The target was the DUF3343 domain-containing protein from Blautia, possibly a single domain of it: MIRKKFPCAVLTFSTTTAAMSMEKKCGDYKIPGRLIPVPREITADCGLAWKMTAEDYEAYKQKIERLNLTVEQIVFVEL

The starting binder was a nanobody (VHH) of 121 residues: EVQLVESGGGLVQAGGSLRLSCAASGRTGSIYSVGWFRQAPGKERTFVARITWLTGVTYYADSVKGRFTISRDNAKNTVYLQMNSLKPEDTAIYYCAADSLTSEGRLKSYWGQGTQVTVSS

Modelled complex:
């Protein structure tokens, strides 16, 4: 049996520095989510991504917009 | 640089249906998703539904799941919200929002002016 997946937003970054900035700023502003290795569904390359539920993304996206982040890609997937 | 125009709102009896449209124009190439939000008088704006621009992946708030359907017409750069089985609780101003990611990696949202939906008993 495959584990049930949930709708998520996944933000990718071209540098580790940008990924770490996302984690720090979200922590400072109490935005839920966490860093993960980039899912294989998105790319086979190594890297870090920010994962949050789709519900949390919609609730916090205006706050995230104000964080002045440098984001490579946003992907909506079930994980 | 992106302009959004909502249409299709109006007055409808409970149990009825409406279809909202959101027409996008301008520099639409950076849009990655379009969503609908609604705001009842005196309340905060809340999420309704979203569809991704290229892949068509949808996500719905629990309160509308099974009753509302979001869709996109590629030829018209237009996103629709089909609202069925409407309830008085669905009464609100409905806004569409386009989420973009610029070539510089910045997230930006564009909002329409809103369209009123009123559901009477």
């Amino acid at each position: 049996m495959i584990r049930k997946k949930f709708p998520c937003a996944v933000l990718t970054f071209s540098t580790t520095t940008a990924a770490m900035s996302m984690e720090k700023k979200c922590g400072d502003y109490k935005i839920p989510g966490r860093l993960i290795p980039v899912p294989r569904e998105i790319t086979a390359d190594c890297g870090l991504a920010w994962k949050m539920t789709a519900e949390d993304y919609e609730a916090y996206k205006q706050k995230i917009e104000r964080l002045n982040l440098t984001v490579e890609q946003i992907v909506f997937v079930e994980l | 640089e992106v302009q959004l125009v909502e249409s299709g709102g109006g007055l409808v009896q409970a149990g009825g249906s409406l279809r909202l449209s959101c027409a996008a124009s301008g520099r639409t190439g950076s849009i990655y998703s379009v969503g609908w939000f609604r705001q009842a008088p005196g309340k905060e704006r809340t999420f309704v539904a979203r569809i991704t621009w290229l892949t068509g992946v949808t996500y719905y708030a629990d309160s509308v799941k099974g009753r509302f359907t979001i869709s996109r017409d590629n030829a018209k750069n237009t996103v629709y919200l089909q609202m069925n089985s409407l309830k008085p609780e669905d009464t609100a101003i409905y806004y569409c929002a386009a989420d973009s990611l610029t070539s510089e990696g910045r997230l930006k949202s564009y909002w329409g002016q809103g369209t009123q939906v009123t559901v009477s008993s």

The site spanned a helical face of the target, carrying Tyr57, Glu58, Lys61 and Glu65, and a neighbouring strand, carrying Val71, Ile74 and Phe76. It therefore offered charged groups beside nonpolar surface. The nanobody met it with all three CDR loops and with framework residues Phe37 and Phe47. Residues are numbered sequentially along each chain, not by an antibody scheme.

Every structure and binding effect described here was computed, and none was measured. Each trial was compared with the running best, initially the starting design, and its mutations were carried forward only where stated.

## Trial 1: S109T

S109T added a methyl group to binder Ser109 in CDR3, whose backbone hydrogen-bonded to target Glu65. Predicted affinity decreased. Threonine kept that bond and added another to Glu65, but binder Asp99 lost its bond to target Tyr57. The branched side chain may have disturbed the loop.

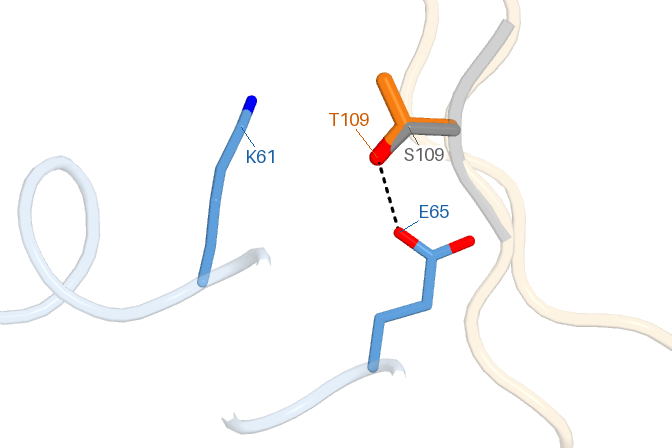
S109T beside target Lys61 and Glu65, with the old side chain gray, the new one orange and target residues blue. The close-ups each come from a single predicted structure, whose polar contacts are dashed; the text goes by what most predictions agree on, which may be fewer bonds.

## Trial 2: L107N

Binder Leu107 in CDR3 rested against target Val71, and L107N made it polar. The mutation was predicted to be severely damaging, and no reliable binding pose emerged. An amide probably substituted poorly for leucine against this nonpolar surface.

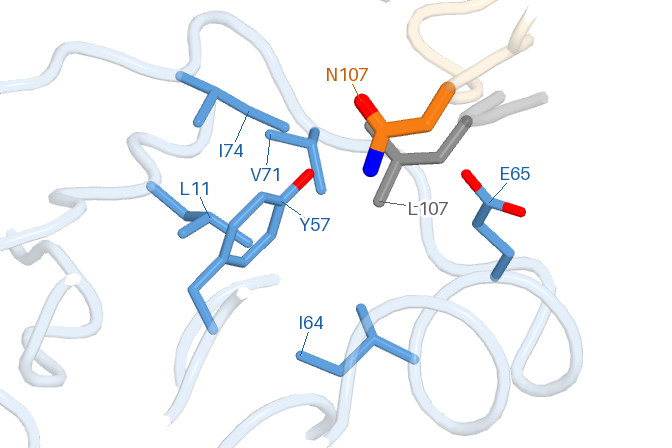
L107N among target Ile64, Val71 and Ile74.

## Trial 3: R50K

R50K kept the positive charge of binder Arg50 in CDR2, which formed a salt bridge with target Glu58 and lay against Phe76. Predicted affinity was lower. Lysine retained the salt bridge, but lost Phe76 and sat near the like-charged target Lys61. Charge alone was apparently insufficient, perhaps because arginine's flat guanidinium group also suits an aromatic neighbour.

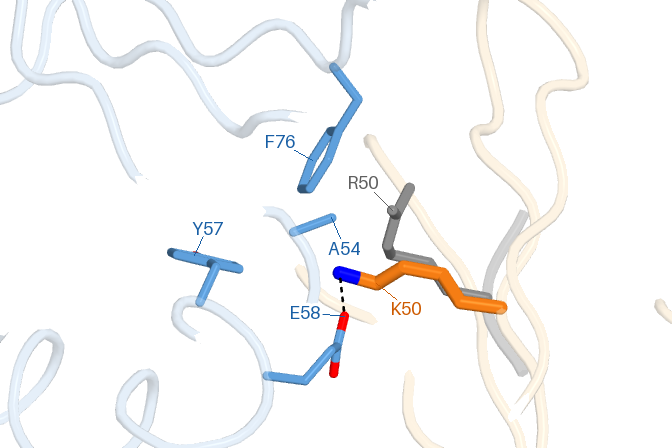
R50K with target Tyr57, Glu58 and Phe76.

## Trial 4: T52L/Y59V

T52L/Y59V altered two CDR2 residues: Thr52, which touched target Phe76, and Tyr59, which covered target Pro7, Ala54 and Glu55. Predicted affinity fell sharply, and the binder could not be placed with confidence. Leucine may have been too bulky or valine too short, but the pair left their effects unseparated.

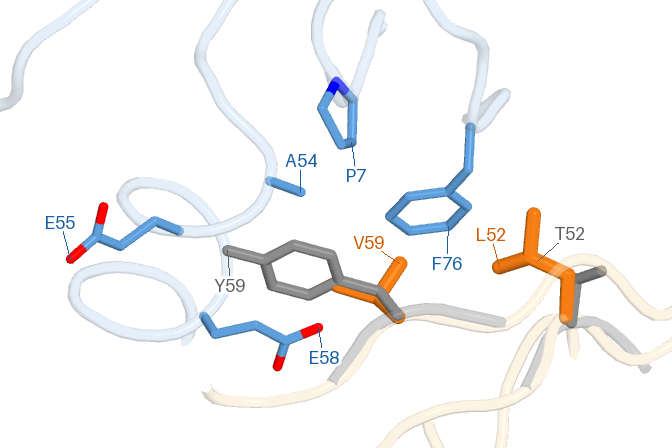
T52L/Y59V laid onto the earlier pose, near target Pro7, Ala54, Glu55 and Phe76.

## Trial 5: L101F

L101F put an aromatic ring in place of binder Leu101, a CDR3 residue contacting target Val71 and Gln73. It was predicted to be tolerated, with essentially no change, and was not adopted. Phenylalanine kept those contacts and reached target Ile74, while binder Asp99 lost its bond to target Tyr57. The position seemed to have room for either hydrophobic side chain.

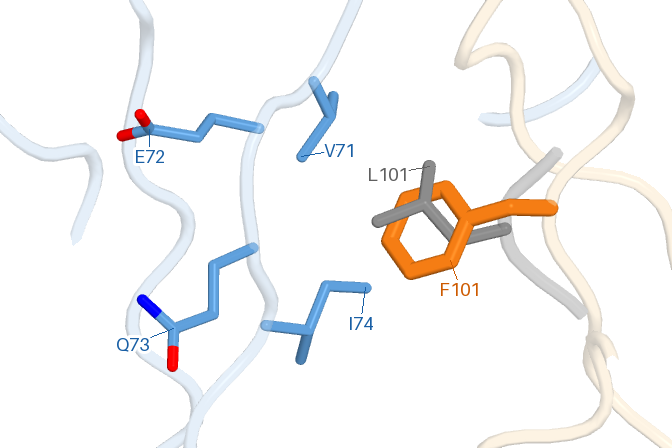
L101F beside target Val71, Gln73 and Ile74.

## Trial 6: Y32W/G105E

Binder Tyr32 in CDR1 hydrogen-bonded to target Tyr57 and touched Ile74 and Phe76, while Gly105 in CDR3 made a backbone-to-backbone hydrogen bond with target Val71. Y32W/G105E enlarged both, and was predicted to be very harmful. Tryptophan touched the same residues without the hydrogen bond. Glutamate kept the backbone pairing and bonded to target Ser14, but binder Thr52, Tyr59 and Asp99 each lost a contact. Added bulk at either position may have strained the fit.

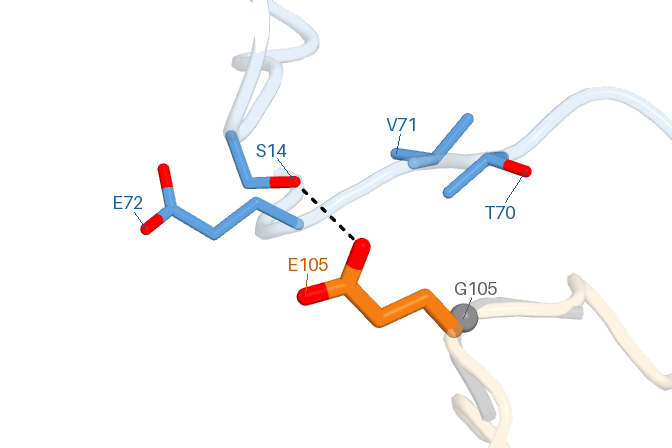
G105E near target Ser14, Thr70 and Val71.

## Trial 7: W53L/S109D

W53L/S109D changed binder Trp53 in CDR2, which had no steady target contact, and Ser109, whose backbone bonded to target Glu65. Predicted affinity was far lower, with no dependable pose. Aspartate may have been repelled by Glu65, or tryptophan may have supported its own loop.

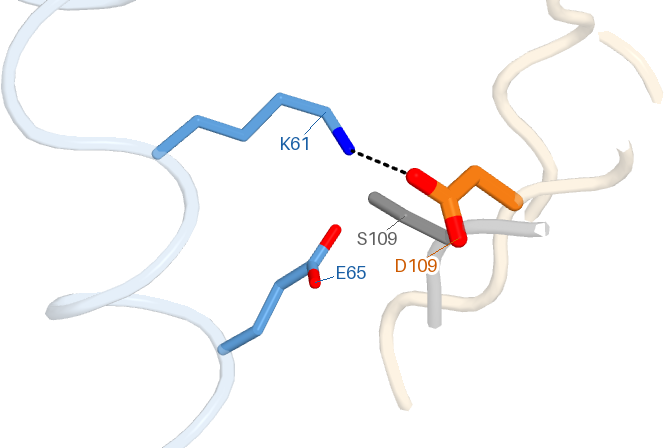
S109D with target Lys61 and Glu65.

## Trial 8: R50L

R50L removed the charge from binder Arg50, the partner of target Glu58 and Phe76. A large decrease in predicted affinity followed, and the modelled pose was uncertain. Leucine cannot form a salt bridge, so this result and R50K together suggested that both the charge and the shape of arginine mattered.

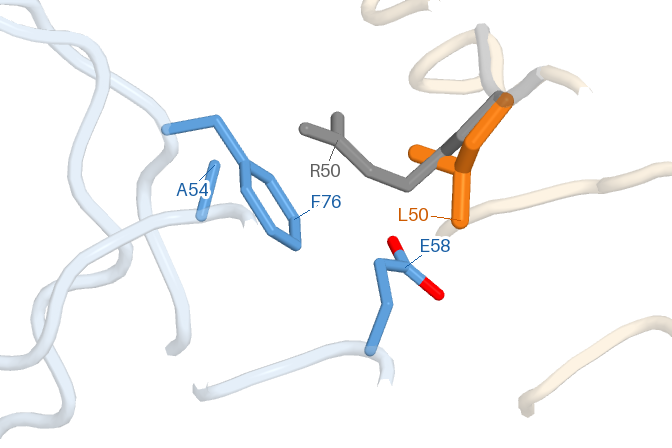
R50L laid onto the earlier pose, beside target Ala54, Glu58 and Phe76.

## Trial 9: G105M/L107Y

G105M/L107Y enlarged two CDR3 residues that met target Val71, Gly105 through its backbone and Leu107 through its side chain. The pair was predicted to be highly damaging. Methionine kept the backbone bond, while tyrosine left Val71 for target Tyr57, Ile64, Glu65 and Ile74. The binder shifted, and its Tyr32 and Leu101 lost contacts. The new interactions probably came at the expense of the overall fit.

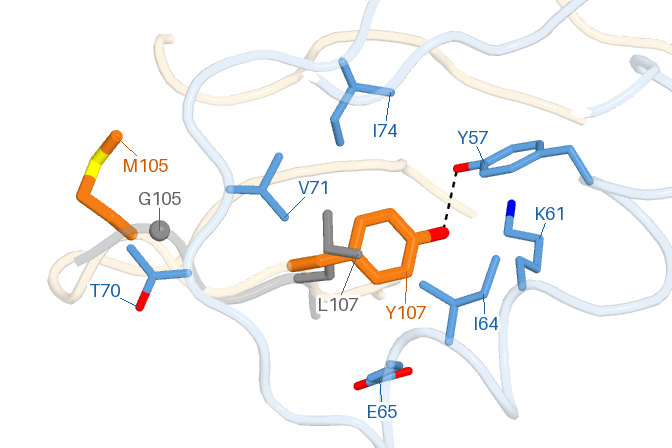
G105M/L107Y among target Tyr57, Ile64, Glu65, Val71 and Ile74.

## Trial 10: R50L/G105W

R50L/G105W replaced binder Arg50, salt-bridged to target Glu58, and Gly105, paired with the backbone of target Val71. Predicted affinity dropped steeply, and no convincing pose was found. R50L had done this alone, so little could be learned about the tryptophan.

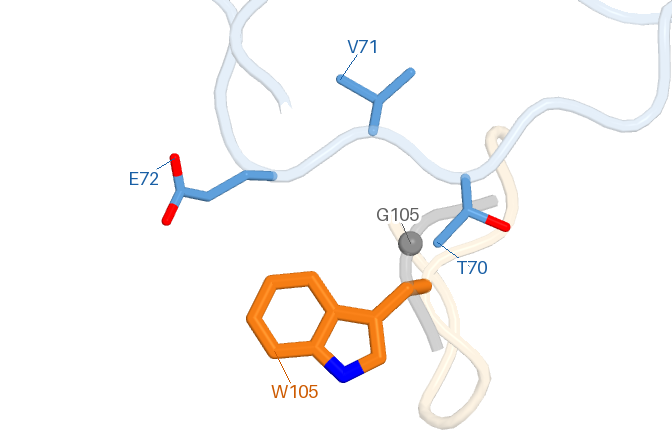
G105W laid onto the earlier pose, near target Thr70, Val71 and Glu72.

## Trial 11: T52R/D99G

Binder Thr52 lay against target Phe76, and Asp99 in CDR3 formed a salt bridge with target Lys61 and a hydrogen bond with Tyr57. T52R/D99G was predicted to be extremely harmful, leaving the pose in doubt. Glycine could make neither of aspartate's side-chain bonds, and arginine may have crowded the target strand. Either could have been responsible.

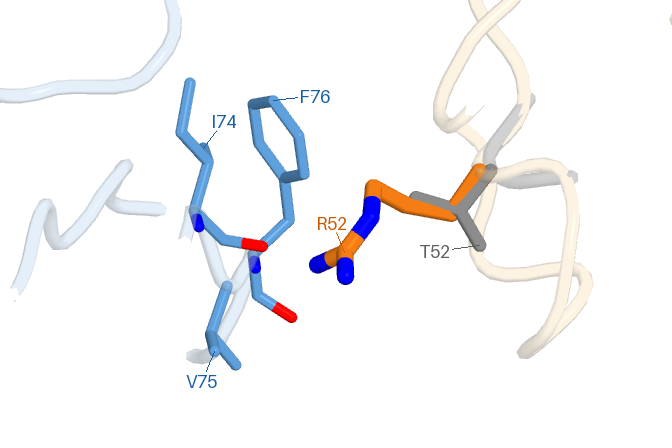
T52R laid onto the earlier pose, beside target Ile74, Val75 and Phe76.

## Trial 12: L54R/V57F

L54R/V57F changed binder Leu54, which had no steady target contact, and Val57, which only grazed target Phe76, both in CDR2. Predicted affinity increased, and this variant became the running best.

Binder Arg54 made no steady contact either, but Phe57 spread across target Pro7, Phe76, Val77 and Glu78. Binder Tyr59 gained Phe76 and a hydrogen bond to target Glu58, and Arg106 bonded to the backbone of target Leu69, although binder Phe37 lost touch with target Lys61. The ring plausibly covered surface that valine could not reach, but neither mutation was tested alone.

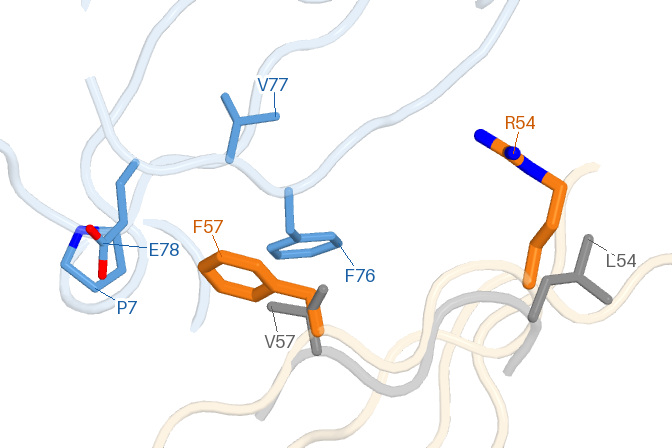
L54R/V57F with target Pro7, Phe76, Val77 and Glu78.

## Trial 13: Y32T

Y32T shortened binder Tyr32, which bonded to target Tyr57 and leaned on Ile74 and Phe76. The mutation was predicted to be harmless but brought no clear gain, so tyrosine stayed. Threonine retained only Ile74, while binder Arg106 gained a hydrogen bond to target Asn68. Despite its contacts, the ring appeared dispensable in this background.

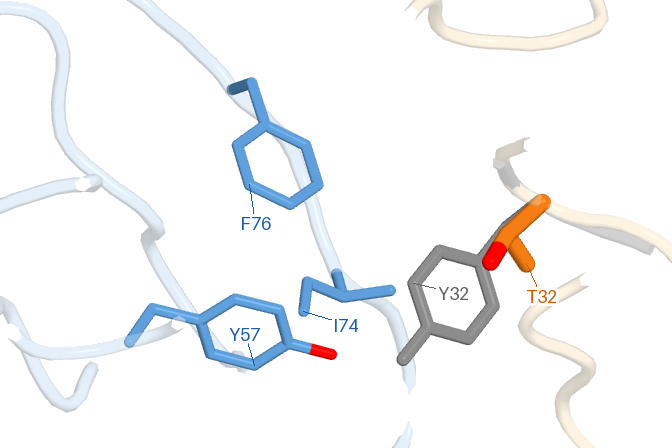
Y32T near target Tyr57, Ile74 and Phe76.

## Trial 14: D99Y

D99Y replaced binder Asp99, which bonded to target Tyr57 and Lys61 but also lay near the like-charged Glu65. Predicted affinity was much lower, and the complex had no trustworthy pose. Losing the salt bridge and inserting a large ring probably outweighed any relief from repulsion.

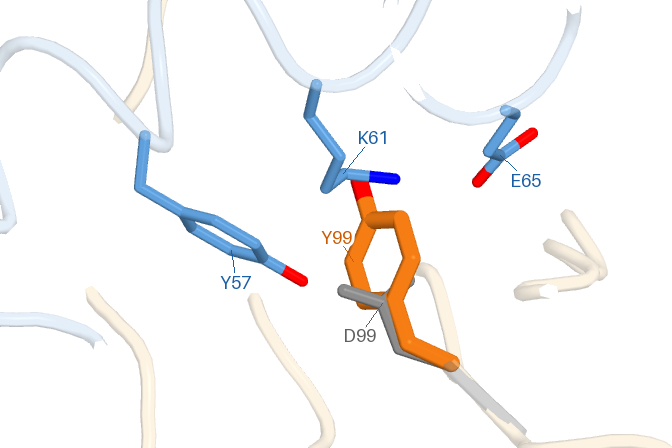
D99Y laid onto the earlier pose, among target Tyr57, Lys61 and Glu65.

## Trial 15: S109D

In the running best, binder Ser109 hydrogen-bonded to both target Lys61 and Glu65. S109D, now tried alone, greatly decreased predicted affinity. Aspartate formed a salt bridge with Lys61 but brought its negative charge close to Glu65. The pose moved, and binder Arg106 lost its bond to target Leu69. Between opposite charges, a small neutral hydroxyl seemed the better match, since it can both donate and accept hydrogen bonds.

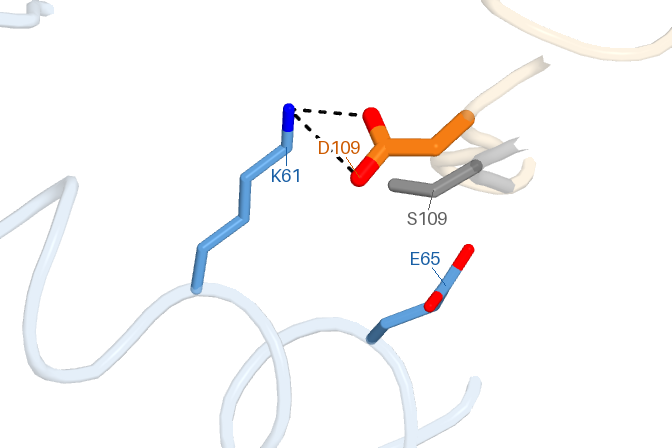
S109D beside target Lys61 and Glu65.

## Trial 16: D99E

D99E added one methylene to binder Asp99, the partner of target Tyr57 and Lys61. This was predicted to be harmful. Glutamate still bonded to Tyr57 and touched Lys61, but the salt bridge disappeared, as did the hydrogen bonds from binder Tyr59 to target Glu58 and binder Arg106 to target Leu69. The position apparently required the right length as well as the right charge.

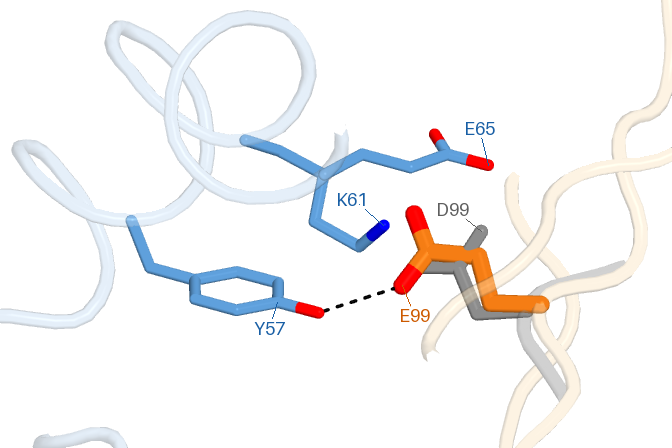
D99E with target Tyr57, Lys61 and Glu65.

## Trial 17: R50Y/L107Y

R50Y/L107Y put tyrosines at binder Arg50, which engaged target Glu58 and Phe76, and Leu107, which touched target Val71. Predicted affinity decreased heavily, and the binder's placement was unreliable. The loss of arginine's charge and the added bulk at position 107 both echoed earlier trials, but neither could be singled out.

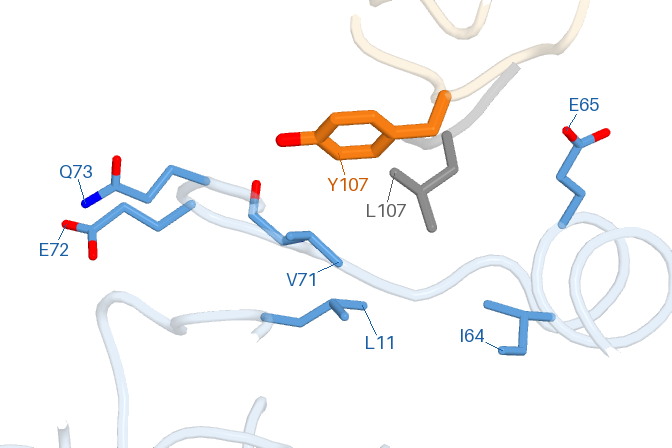
L107Y laid onto the earlier pose, near target Ile64, Glu65 and Val71.

## Trial 18: T52D

T52D introduced a carboxylate at binder Thr52, which rested on target Phe76. It was predicted to be advantageous and joined L54R/V57F in the running best. Aspartate kept the contact and added a hydrogen bond to the Phe76 backbone. Binder Ser33 also reached Phe76, and Leu107 reached target Glu65. The short acidic side chain was probably well placed to accept a bond from the strand's backbone NH.

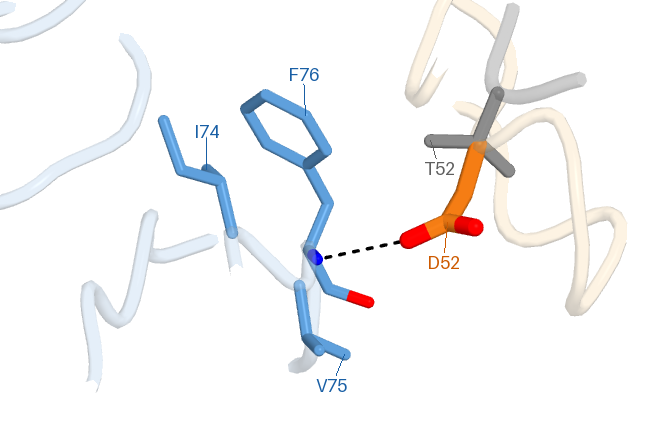
T52D beside target Ile74, Val75 and Phe76.

## Trial 19: R106K/L107R

In CDR3, binder Arg106 now hydrogen-bonded to target Asn68, and Leu107 contacted target Glu65, Val71 and Ile74. With R106K/L107R, predicted affinity was substantially lower. Lysine merely brushed the target loop around Asn68, and the new arginine retained only Ile74. The binder shifted, pulling its Tyr59 from target Glu58 and Phe76. A charge on nonpolar surface was a plausible cause, though the lost Asn68 bond may have contributed.

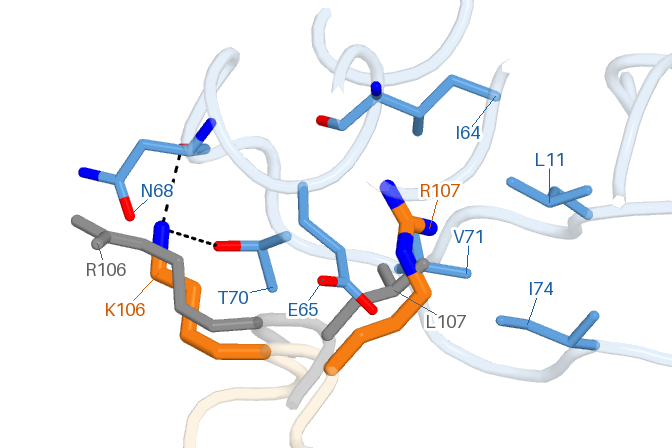
R106K/L107R among target Glu65, Asn68, Val71 and Ile74.

## The final design

The overall best came from trial 18 and carried T52D/L54R/V57F: EVQLVESGGGLVQAGGSLRLSCAASGRTGSIYSVGWFRQAPGKERTFVARIDWRTGFTYYADSVKGRFTISRDNAKNTVYLQMNSLKPEDTAIYYCAADSLTSEGRLKSYWGQGTQVTVSS

Its predicted affinity was far higher than that of the starting design, and its interface was modelled with confidence. All three mutations lay in CDR2, and in this model binder Arg54 also hydrogen-bonded to target Gln73.

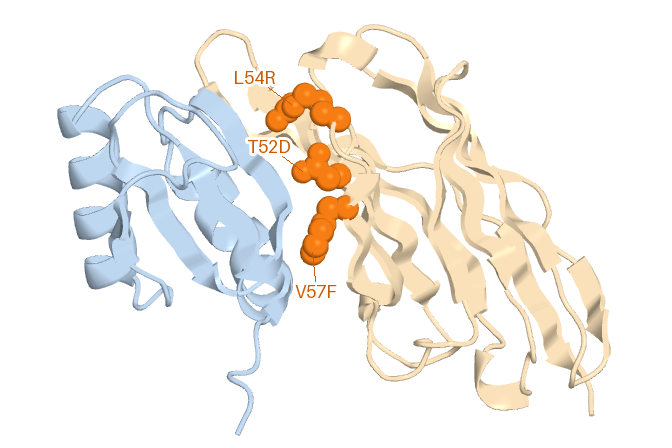
The final complex, with the target pale blue, the binder pale orange and the mutated side chains as orange spheres.

## What the target wants

On the target's helical face, the predictions favored precisely matched polar partners: binder Arg50 for target Glu58, binder Asp99 for target Lys61 and Tyr57, and a small neutral Ser109 between target Lys61 and Glu65. Even conservative substitutions at these positions lowered predicted affinity.

Along the strand, they favored nonpolar cover together with backbone hydrogen bonds. Around target Phe76, this meant binder Asp52 and the aromatic Tyr59 and Phe57, the last tested only alongside Arg54. At target Val71, it meant binder Leu107 and the backbone of Gly105. Binder position 101 accepted leucine or phenylalanine, and position 32 accepted tyrosine or threonine.

The predictions argued against removing either salt bridge, placing an acid at binder position 109, or making position 107 polar. Larger residues at positions 105 and 107 also fared badly, although they were tried only in paired mutations. Added contacts were not favored when the rest of the modelled interface had to give way for them.